Engineer: A phenylalanine on a strand is the only aromatic residue in this site on the archaeal large ribosomal subunit protein uL23.

The target sequence is: MIKKPITTEKAIRLIETENIIVFEVSLKDSKETIKKEVEKTFNVKVNGINTLTRENKKIAFVKLDRKHPAIDIATKLGMI

The starting antibody Fv is: VH: QVQLQESGPGLVKPSETLSLTCTVSGFSLSFYLVHWVRQAPGKGLEWLGVIDGFEWTSYNTPFTSRLTISVDTSKNQFSLKLSSVTAADTAVYYCARDNDDDGSHWGQGTLVTVSS VL: EIVLTQSPDFQSVTPKEKVTITCRASQSVGNFLHWYQQKPDQSPKLLIKHATTLMSGIPSRFSGSGSGTDFTLTINSLEAEDAATYYCQQSKGSPYTFGQGTKLEIK

Computed backbone of the complex, before any changes:
Amino acid sequence: MIKKPITTEKAIRLIETENIIVFEVSLKDSKETIKKEVEKTFNVKVNGINTLTRENKKIAFVKLDRKHPAIDIATKLGMI
Amino acid sequence: QVQLQESGPGLVKPSETLSLTCTVSGFSLSFYLVHWVRQAPGKGLEWLGVIDGFEWTSYNTPFTSRLTISVDTSKNQFSLKLSSVTAADTAVYYCARDNDDDGSHWGQGTLVTVSS
Amino acid sequence: EIVLTQSPDFQSVTPKEKVTITCRASQSVGNFLHWYQQKPDQSPKLLIKHATTLMSGIPSRFSGSGSGTDFTLTINSLEAEDAATYYCQQSKGSPYTFGQGTKLEIK
Repeated sequence: MIKKPITTEKAIRLIETENIIVFEVSLKDSKETIKKEVEKTFNVKVNGINTLTRENKKIAFVKLDRKHPAIDIATKLGMI
Repeated sequence: QVQLQESGPGLVKPSETLSLTCTVSGFSLSFYLVHWVRQAPGKGLEWLGVIDGFEWTSYNTPFTSRLTISVDTSKNQFSLKLSSVTAADTAVYYCARDNDDDGSHWGQGTLVTVSS
Repeated sequence: EIVLTQSPDFQSVTPKEKVTITCRASQSVGNFLHWYQQKPDQSPKLLIKHATTLMSGIPSRFSGSGSGTDFTLTINSLEAEDAATYYCQQSKGSPYTFGQGTKLEIK
């Protein structure tokens, strides 16, 4: 389950430079679960996901297909 | 291929600053944690701290006043600075990376001796 | 700080025997417990991630079990090459910590 977007300066730069949006997700979520949830919630195609866990939090780096600018998702979420 | 390589001076005088560099290749700095771990001769492993590609850091409690870990993404480098060293800081120093799915990769380690 | 206590500190073992090494955490780490092998003059090598997940390239004689506070590394039929020091490590909370190590020798 997606918990919240990460809004740090470097996370926001990934939106612009890599078409990646960064979320905190549930510790138990798989990449496939995250992919399906993002694709359904925002009506987009996800091209890849990387995750890492720090401070008992799971961070997902979600790369969207080029046809779906991550900036549009970030705007809807009030990140920028 | 994933590679990590520690480098720096092998000898540091007491009270000075130990400076090490971990040069990395074969993976994206954004998606991984990089740890610094040390091992005094004949002793166990001691975690020093961690950094990610966004400069989030966490340090082991005894080192919070002396240790700085940093990253330079343009050079694919992570750095460790440990100030005010004593003989107790003599150890092999390792950098290692991980994330949720990939196995950890470690550098070969570099011995730093603190001696007059 | 989460303290990890391994048992035993040292064990001398005959080849082909089953070896168990335990790791007890001072508080729950969930499944954020990992096992490393370190041979003399080498870097540590990850064997088991998240308590039970065997890493690629690690022989199937190694397995891990447990959750919460009590964890076990098992070597089901010891080989001579398994002589090494074994460490558990937790990543549930900062600071990340290692157990004190368990040294295995071949009789």

Numbering is sequential along each chain. What kind of evidence do we have?

Analyst: All the structures and binding outcomes here are computed, and none is measured.

Engineer: What does VH Asp101 to Glu do, in CDR-H3?

Analyst: The modelled interaction gets much weaker. The aspartate forms a salt bridge with target Lys31, on a helix. Glutamate keeps the charge, so its extra length may be the trouble, but the variant has no reliable pose to confirm that.

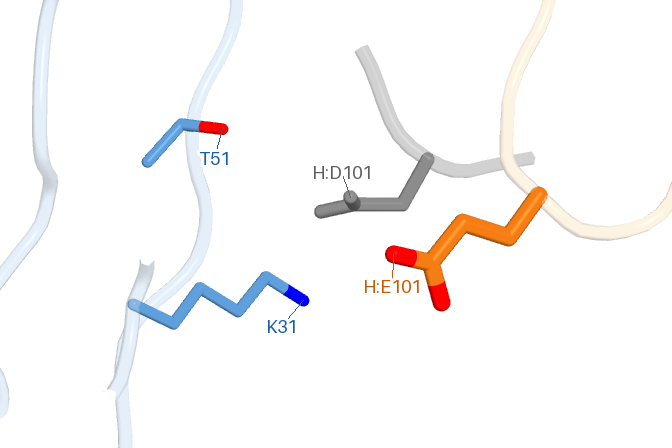
VH Asp101 to Glu, overlaid on the earlier pose near target Lys31 and Thr51, with the old side chain gray, the new one orange and target residues blue. Throughout, dashed lines are the polar contacts of just the one model drawn; the text goes by what most predictions agree on, which may be fewer bonds.

Engineer: And VH Glu55 to Gln, in CDR-H2?

Analyst: This variant is predicted to bind more weakly. Glutamate pairs with target Lys10, and a neutral amide cannot make that salt bridge. Lost charge is the likely cause, though the glutamine's placement is uncertain.

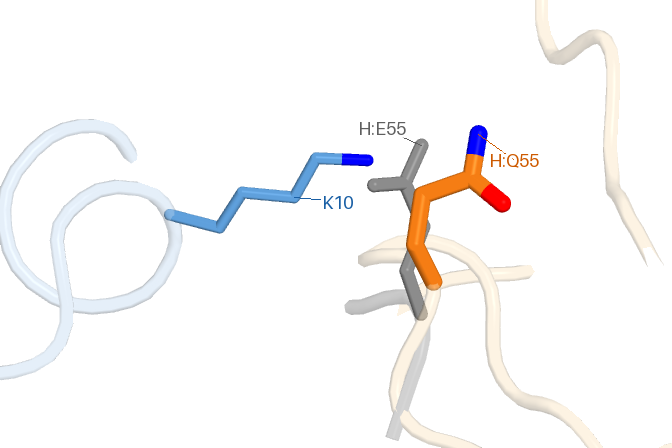
VH Glu55 to Gln, overlaid on the earlier pose beside target Lys10.

Engineer: What about VH Asp100 to Val, in CDR-H3?

Analyst: It is predicted to destabilize the complex greatly. The aspartate lies along target strand residues Thr51, Leu52 and Thr53, hydrogen bonding to both threonines and pairing backbone to backbone with Thr51. No dependable pose emerges for valine, whose side chain cannot hydrogen bond.

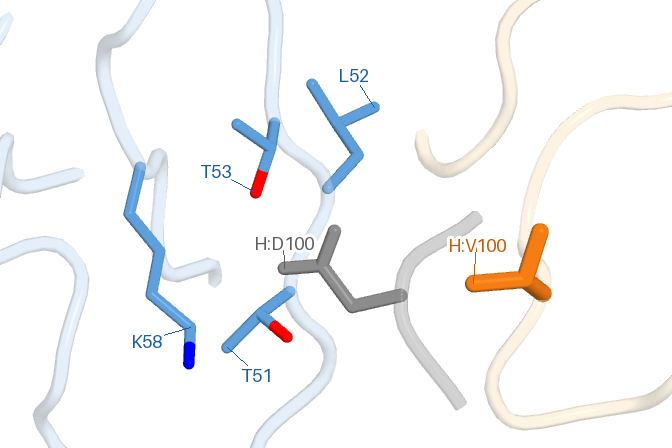
VH Asp100 to Val, overlaid on the earlier pose by target Thr51, Leu52 and Thr53.

Engineer: And VH Asp100 to Arg?

Analyst: Predicted binding is far weaker, with no clear arrangement of the complex. Arginine is long, positive and a hydrogen bond donor, so it probably cannot replace a short acceptor beside the target's threonines.

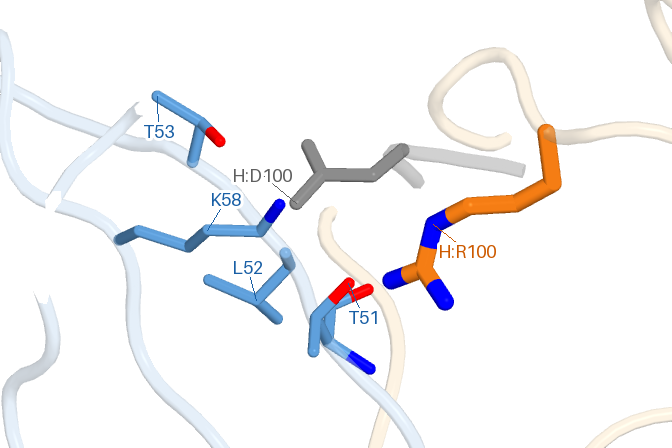
VH Asp100 to Arg, overlaid on the earlier pose by target Thr51, Thr53 and Lys58.

Engineer: How does VH Asp100 to Trp fare?

Analyst: The modelled interaction again gets much weaker. Its contacts are unresolved, but a bulky ring seems a poor substitute for a carboxylate that reaches the backbone of target Thr53.

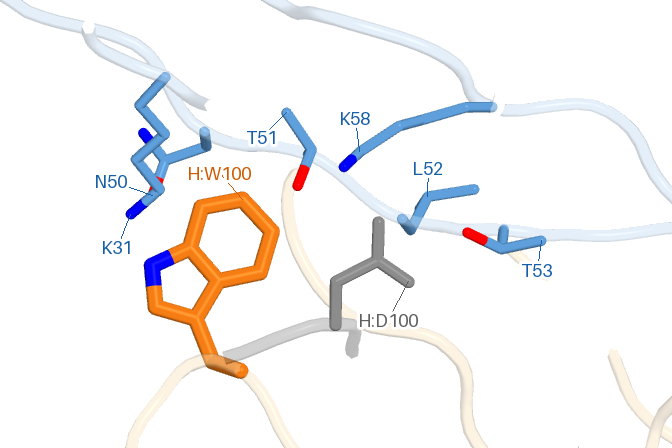
VH Asp100 to Trp, overlaid on the earlier pose by target Lys31, Thr51 and Thr53.

Engineer: In CDR-H1, what follows from VH Leu33 to Asp?

Analyst: A large destabilization is predicted. Leucine rests against target Leu52 and Arg54. Although aspartate could in principle pair with the arginine, no trustworthy pose appears, which suggests the nonpolar contact matters more.

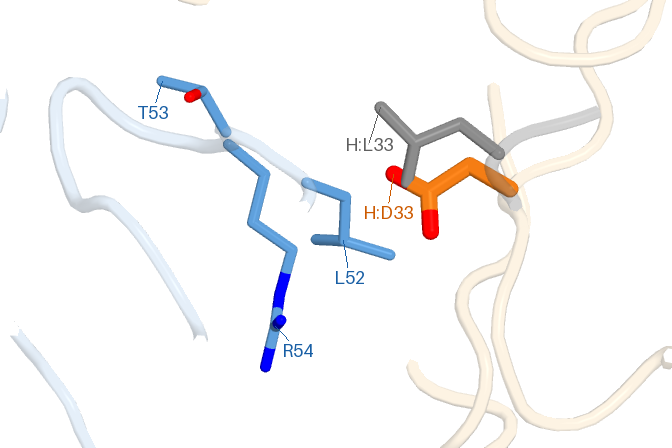
VH Leu33 to Asp, overlaid on the earlier pose by target Leu52 and Arg54.

Engineer: Next door, VH Tyr32 to Trp?

Analyst: That variant is expected to bind far more weakly. Tyrosine only grazes target Leu52 and the tryptophan cannot be placed with confidence, so the contacts do not explain the loss.

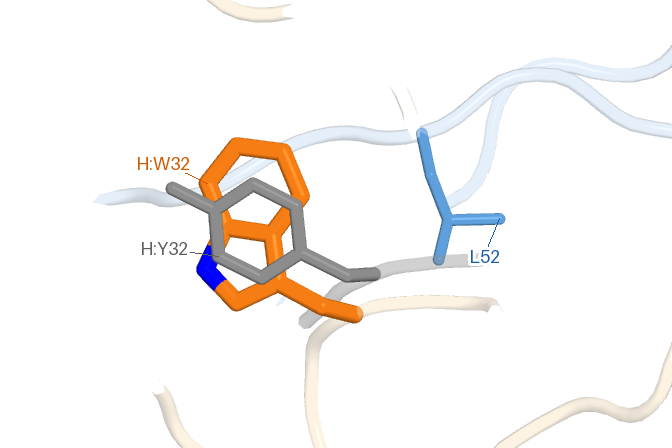
VH Tyr32 to Trp, overlaid on the earlier pose near target Leu52.

Engineer: What happens with VH Gly53 to Gln, in CDR-H2?

Analyst: The modelled interaction gets weaker. The glycine backbone hydrogen bonds to target Lys10. A side chain might crowd or reshape the loop, although the variant's geometry is uncertain.

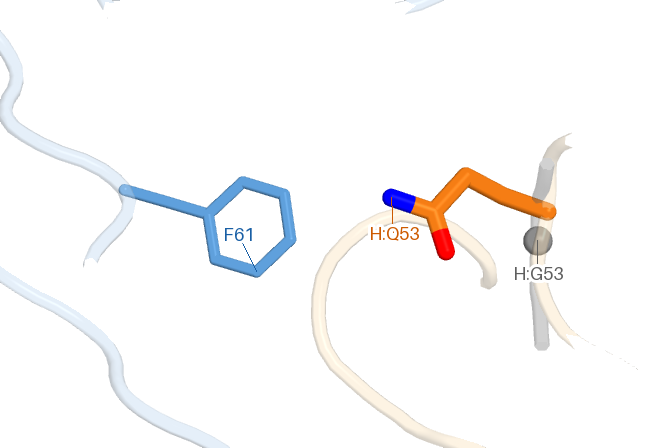
VH Gly53 to Gln, overlaid on the earlier pose near target Phe61.

Engineer: And VH Phe31 to Trp, in CDR-H1?

Analyst: The mutation is predicted to destabilize the complex severely. Phenylalanine nestles against target Ile20, Asn50 and Phe61, the site's aromatic residue. Tryptophan yields no settled pose, perhaps because its larger ring does not fit there.

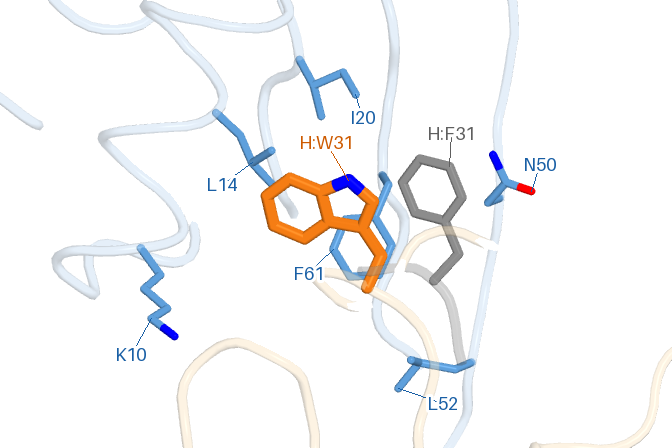
VH Phe31 to Trp, overlaid on the earlier pose among target Ile20, Asn50 and Phe61.

Engineer: What about VH Leu33 to Gln?

Analyst: Much weaker binding is predicted, so the starting design remains the running best. The new contacts are uncertain, but glutamine, like aspartate, puts a polar group where leucine meets target Leu52 and Arg54. That points to a need for hydrophobic packing.

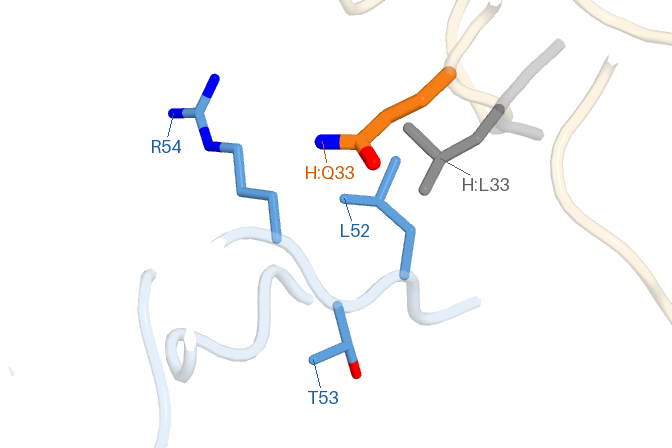
VH Leu33 to Gln, with target Leu52, Thr53 and Arg54.

Engineer: How does VH Phe54 to Val fare, in CDR-H2?

Analyst: It is predicted to bind more tightly and becomes the running best. Phenylalanine lies against target Lys10, Ala11, Leu14 and Phe61. Valine keeps Ala11 and Phe61, reaches target Val22 and makes a backbone hydrogen bond to target Thr8. Meanwhile VH Glu55 gains packing against target Lys10, and VH Asp100 loses its packing against target Thr53. The smaller side chain may let the loop sit closer.

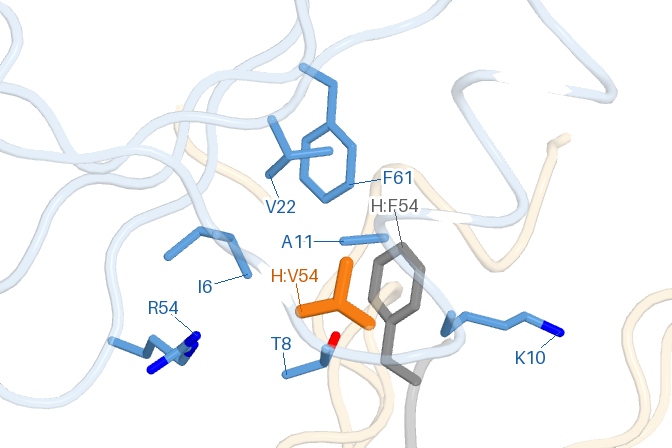
VH Phe54 to Val, with target Thr8, Lys10, Ala11, Val22 and Phe61.

Engineer: With that valine carried forward, what does VL Phe32 to Thr do, in CDR-L1?

Analyst: The modelled interaction gets weaker. The ring touches target Thr53, whereas threonine holds no lasting contact. Packing also disappears between VH Asn99 and target Leu52, and between VL Ser94 and target Glu55, although VH Asp52 now meets target Leu52. The ring may help position neighbouring loops.

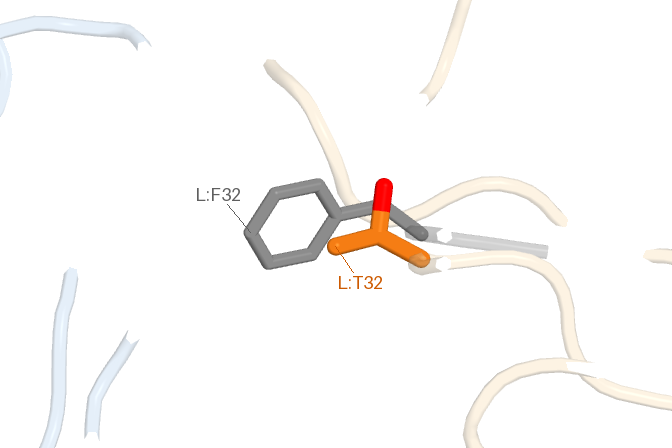
VL Phe32 to Thr, with the old binder overlaid on the new pose and no target residue near enough to draw.

Engineer: And VH Asp100 to Ile?

Analyst: This one is predicted to bind far more weakly, and it has no convincing pose. Like valine, arginine and tryptophan, isoleucine lacks the carboxylate, so lost hydrogen bonds to target Thr51 and Thr53 are a plausible common cause.

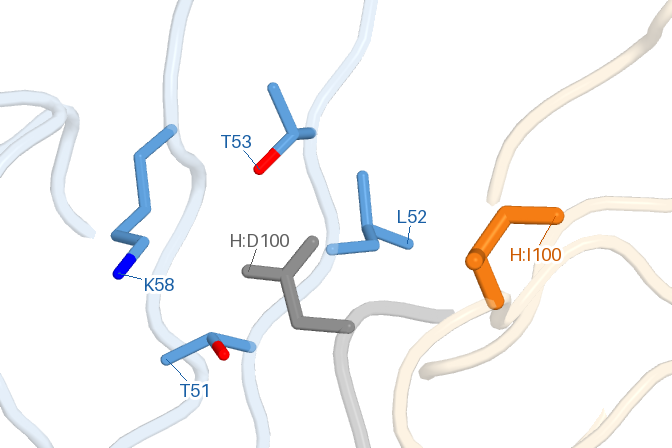
VH Asp100 to Ile, overlaid on the earlier pose by target Thr51, Leu52 and Thr53.

Engineer: What about VH Ser30 to Ile, in CDR-H1?

Analyst: The modelled interaction gets much stronger, making this the running best. Serine hardly reaches target Leu14 and Phe61, while isoleucine presses against both and against target Glu18. It probably covers a hydrophobic patch between helix and strand that serine leaves exposed.

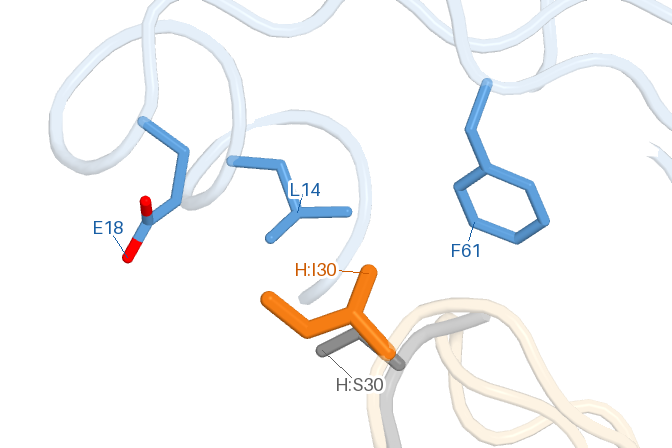
VH Ser30 to Ile, with target Leu14, Glu18 and Phe61.

Engineer: On that background, VH Asp101 to Tyr?

Analyst: It is predicted to destabilize the complex, so aspartate stays. Tyrosine leans on target Lys31 and Thr51 and hydrogen bonds to the threonine, but gives up the salt bridge to the lysine. Together with the glutamate variant, this suggests that both charge and length matter.

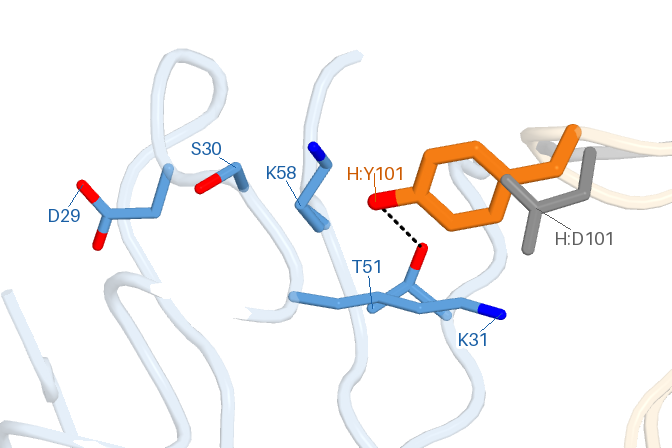
VH Asp101 to Tyr, with target Lys31 and Thr51.

Engineer: And VH Asp98 to Glu, in CDR-H3?

Analyst: The mutation is predicted to stabilize the complex and joins the running best. Neither residue touches the target consistently, so the contacts leave the gain unexplained.

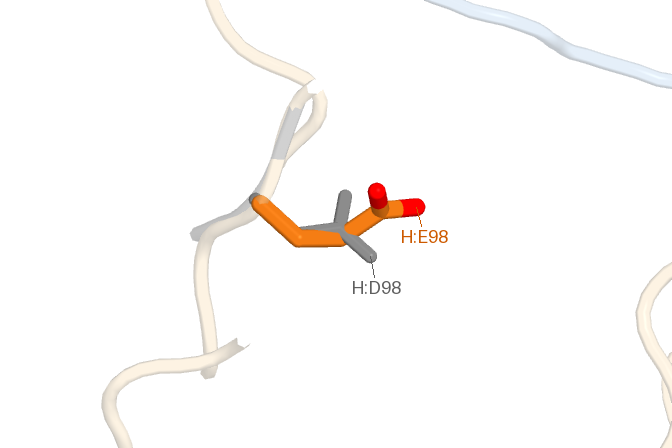
VH Asp98 to Glu, with no target residue near enough to draw.

Engineer: Which design ranks highest overall?

Analyst: The one combining VH Ser30 to Ile, VH Phe54 to Val and VH Asp98 to Glu. It is predicted to bind far more tightly than the start, with a confidently modelled interface.

Its sequence is: VH: QVQLQESGPGLVKPSETLSLTCTVSGFSLIFYLVHWVRQAPGKGLEWLGVIDGVEWTSYNTPFTSRLTISVDTSKNQFSLKLSSVTAADTAVYYCARENDDDGSHWGQGTLVTVSS VL: EIVLTQSPDFQSVTPKEKVTITCRASQSVGNFLHWYQQKPDQSPKLLIKHATTLMSGIPSRFSGSGSGTDFTLTINSLEAEDAATYYCQQSKGSPYTFGQGTKLEIK

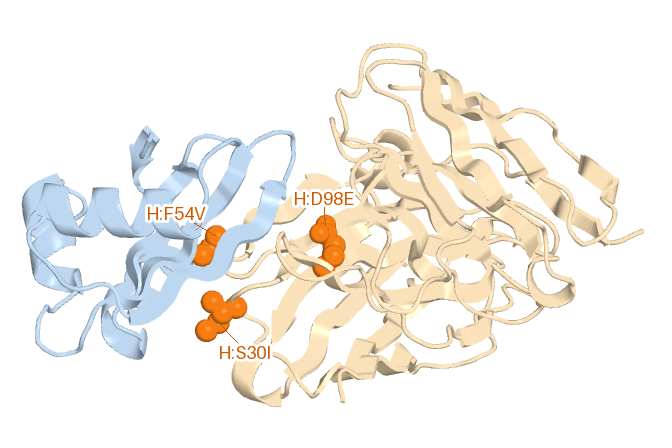
The whole final complex, with the target pale blue, the binder pale orange and side chains that differ from the start as orange spheres.

Engineer: So what does this target want from a binder?

Analyst: The predictions favor well-sized hydrophobic side chains around target Phe61, namely VH Ile30, Phe31 and Val54, with VH Leu33 against target Leu52. They also favor acidic residues nearby: VH Asp100 hydrogen bonds to target Thr51 and Thr53, while VH Asp52, Glu55 and Asp101 pair with target Arg54, Lys10 and Lys31, respectively. VH Trp56 and the VL CDR-L3 loop meet the target around its Glu55, though no variant tests them. VL Phe32, which ends up against target Leu27, is preferred to threonine, and VH Glu98 to aspartate.

The predictions argue against replacing VH Asp100, lengthening VH Asp101, neutralizing the partners of the target's lysines, making VH position 33 polar, putting glutamine at VH position 53, or placing tryptophan at VH position 31 or 32.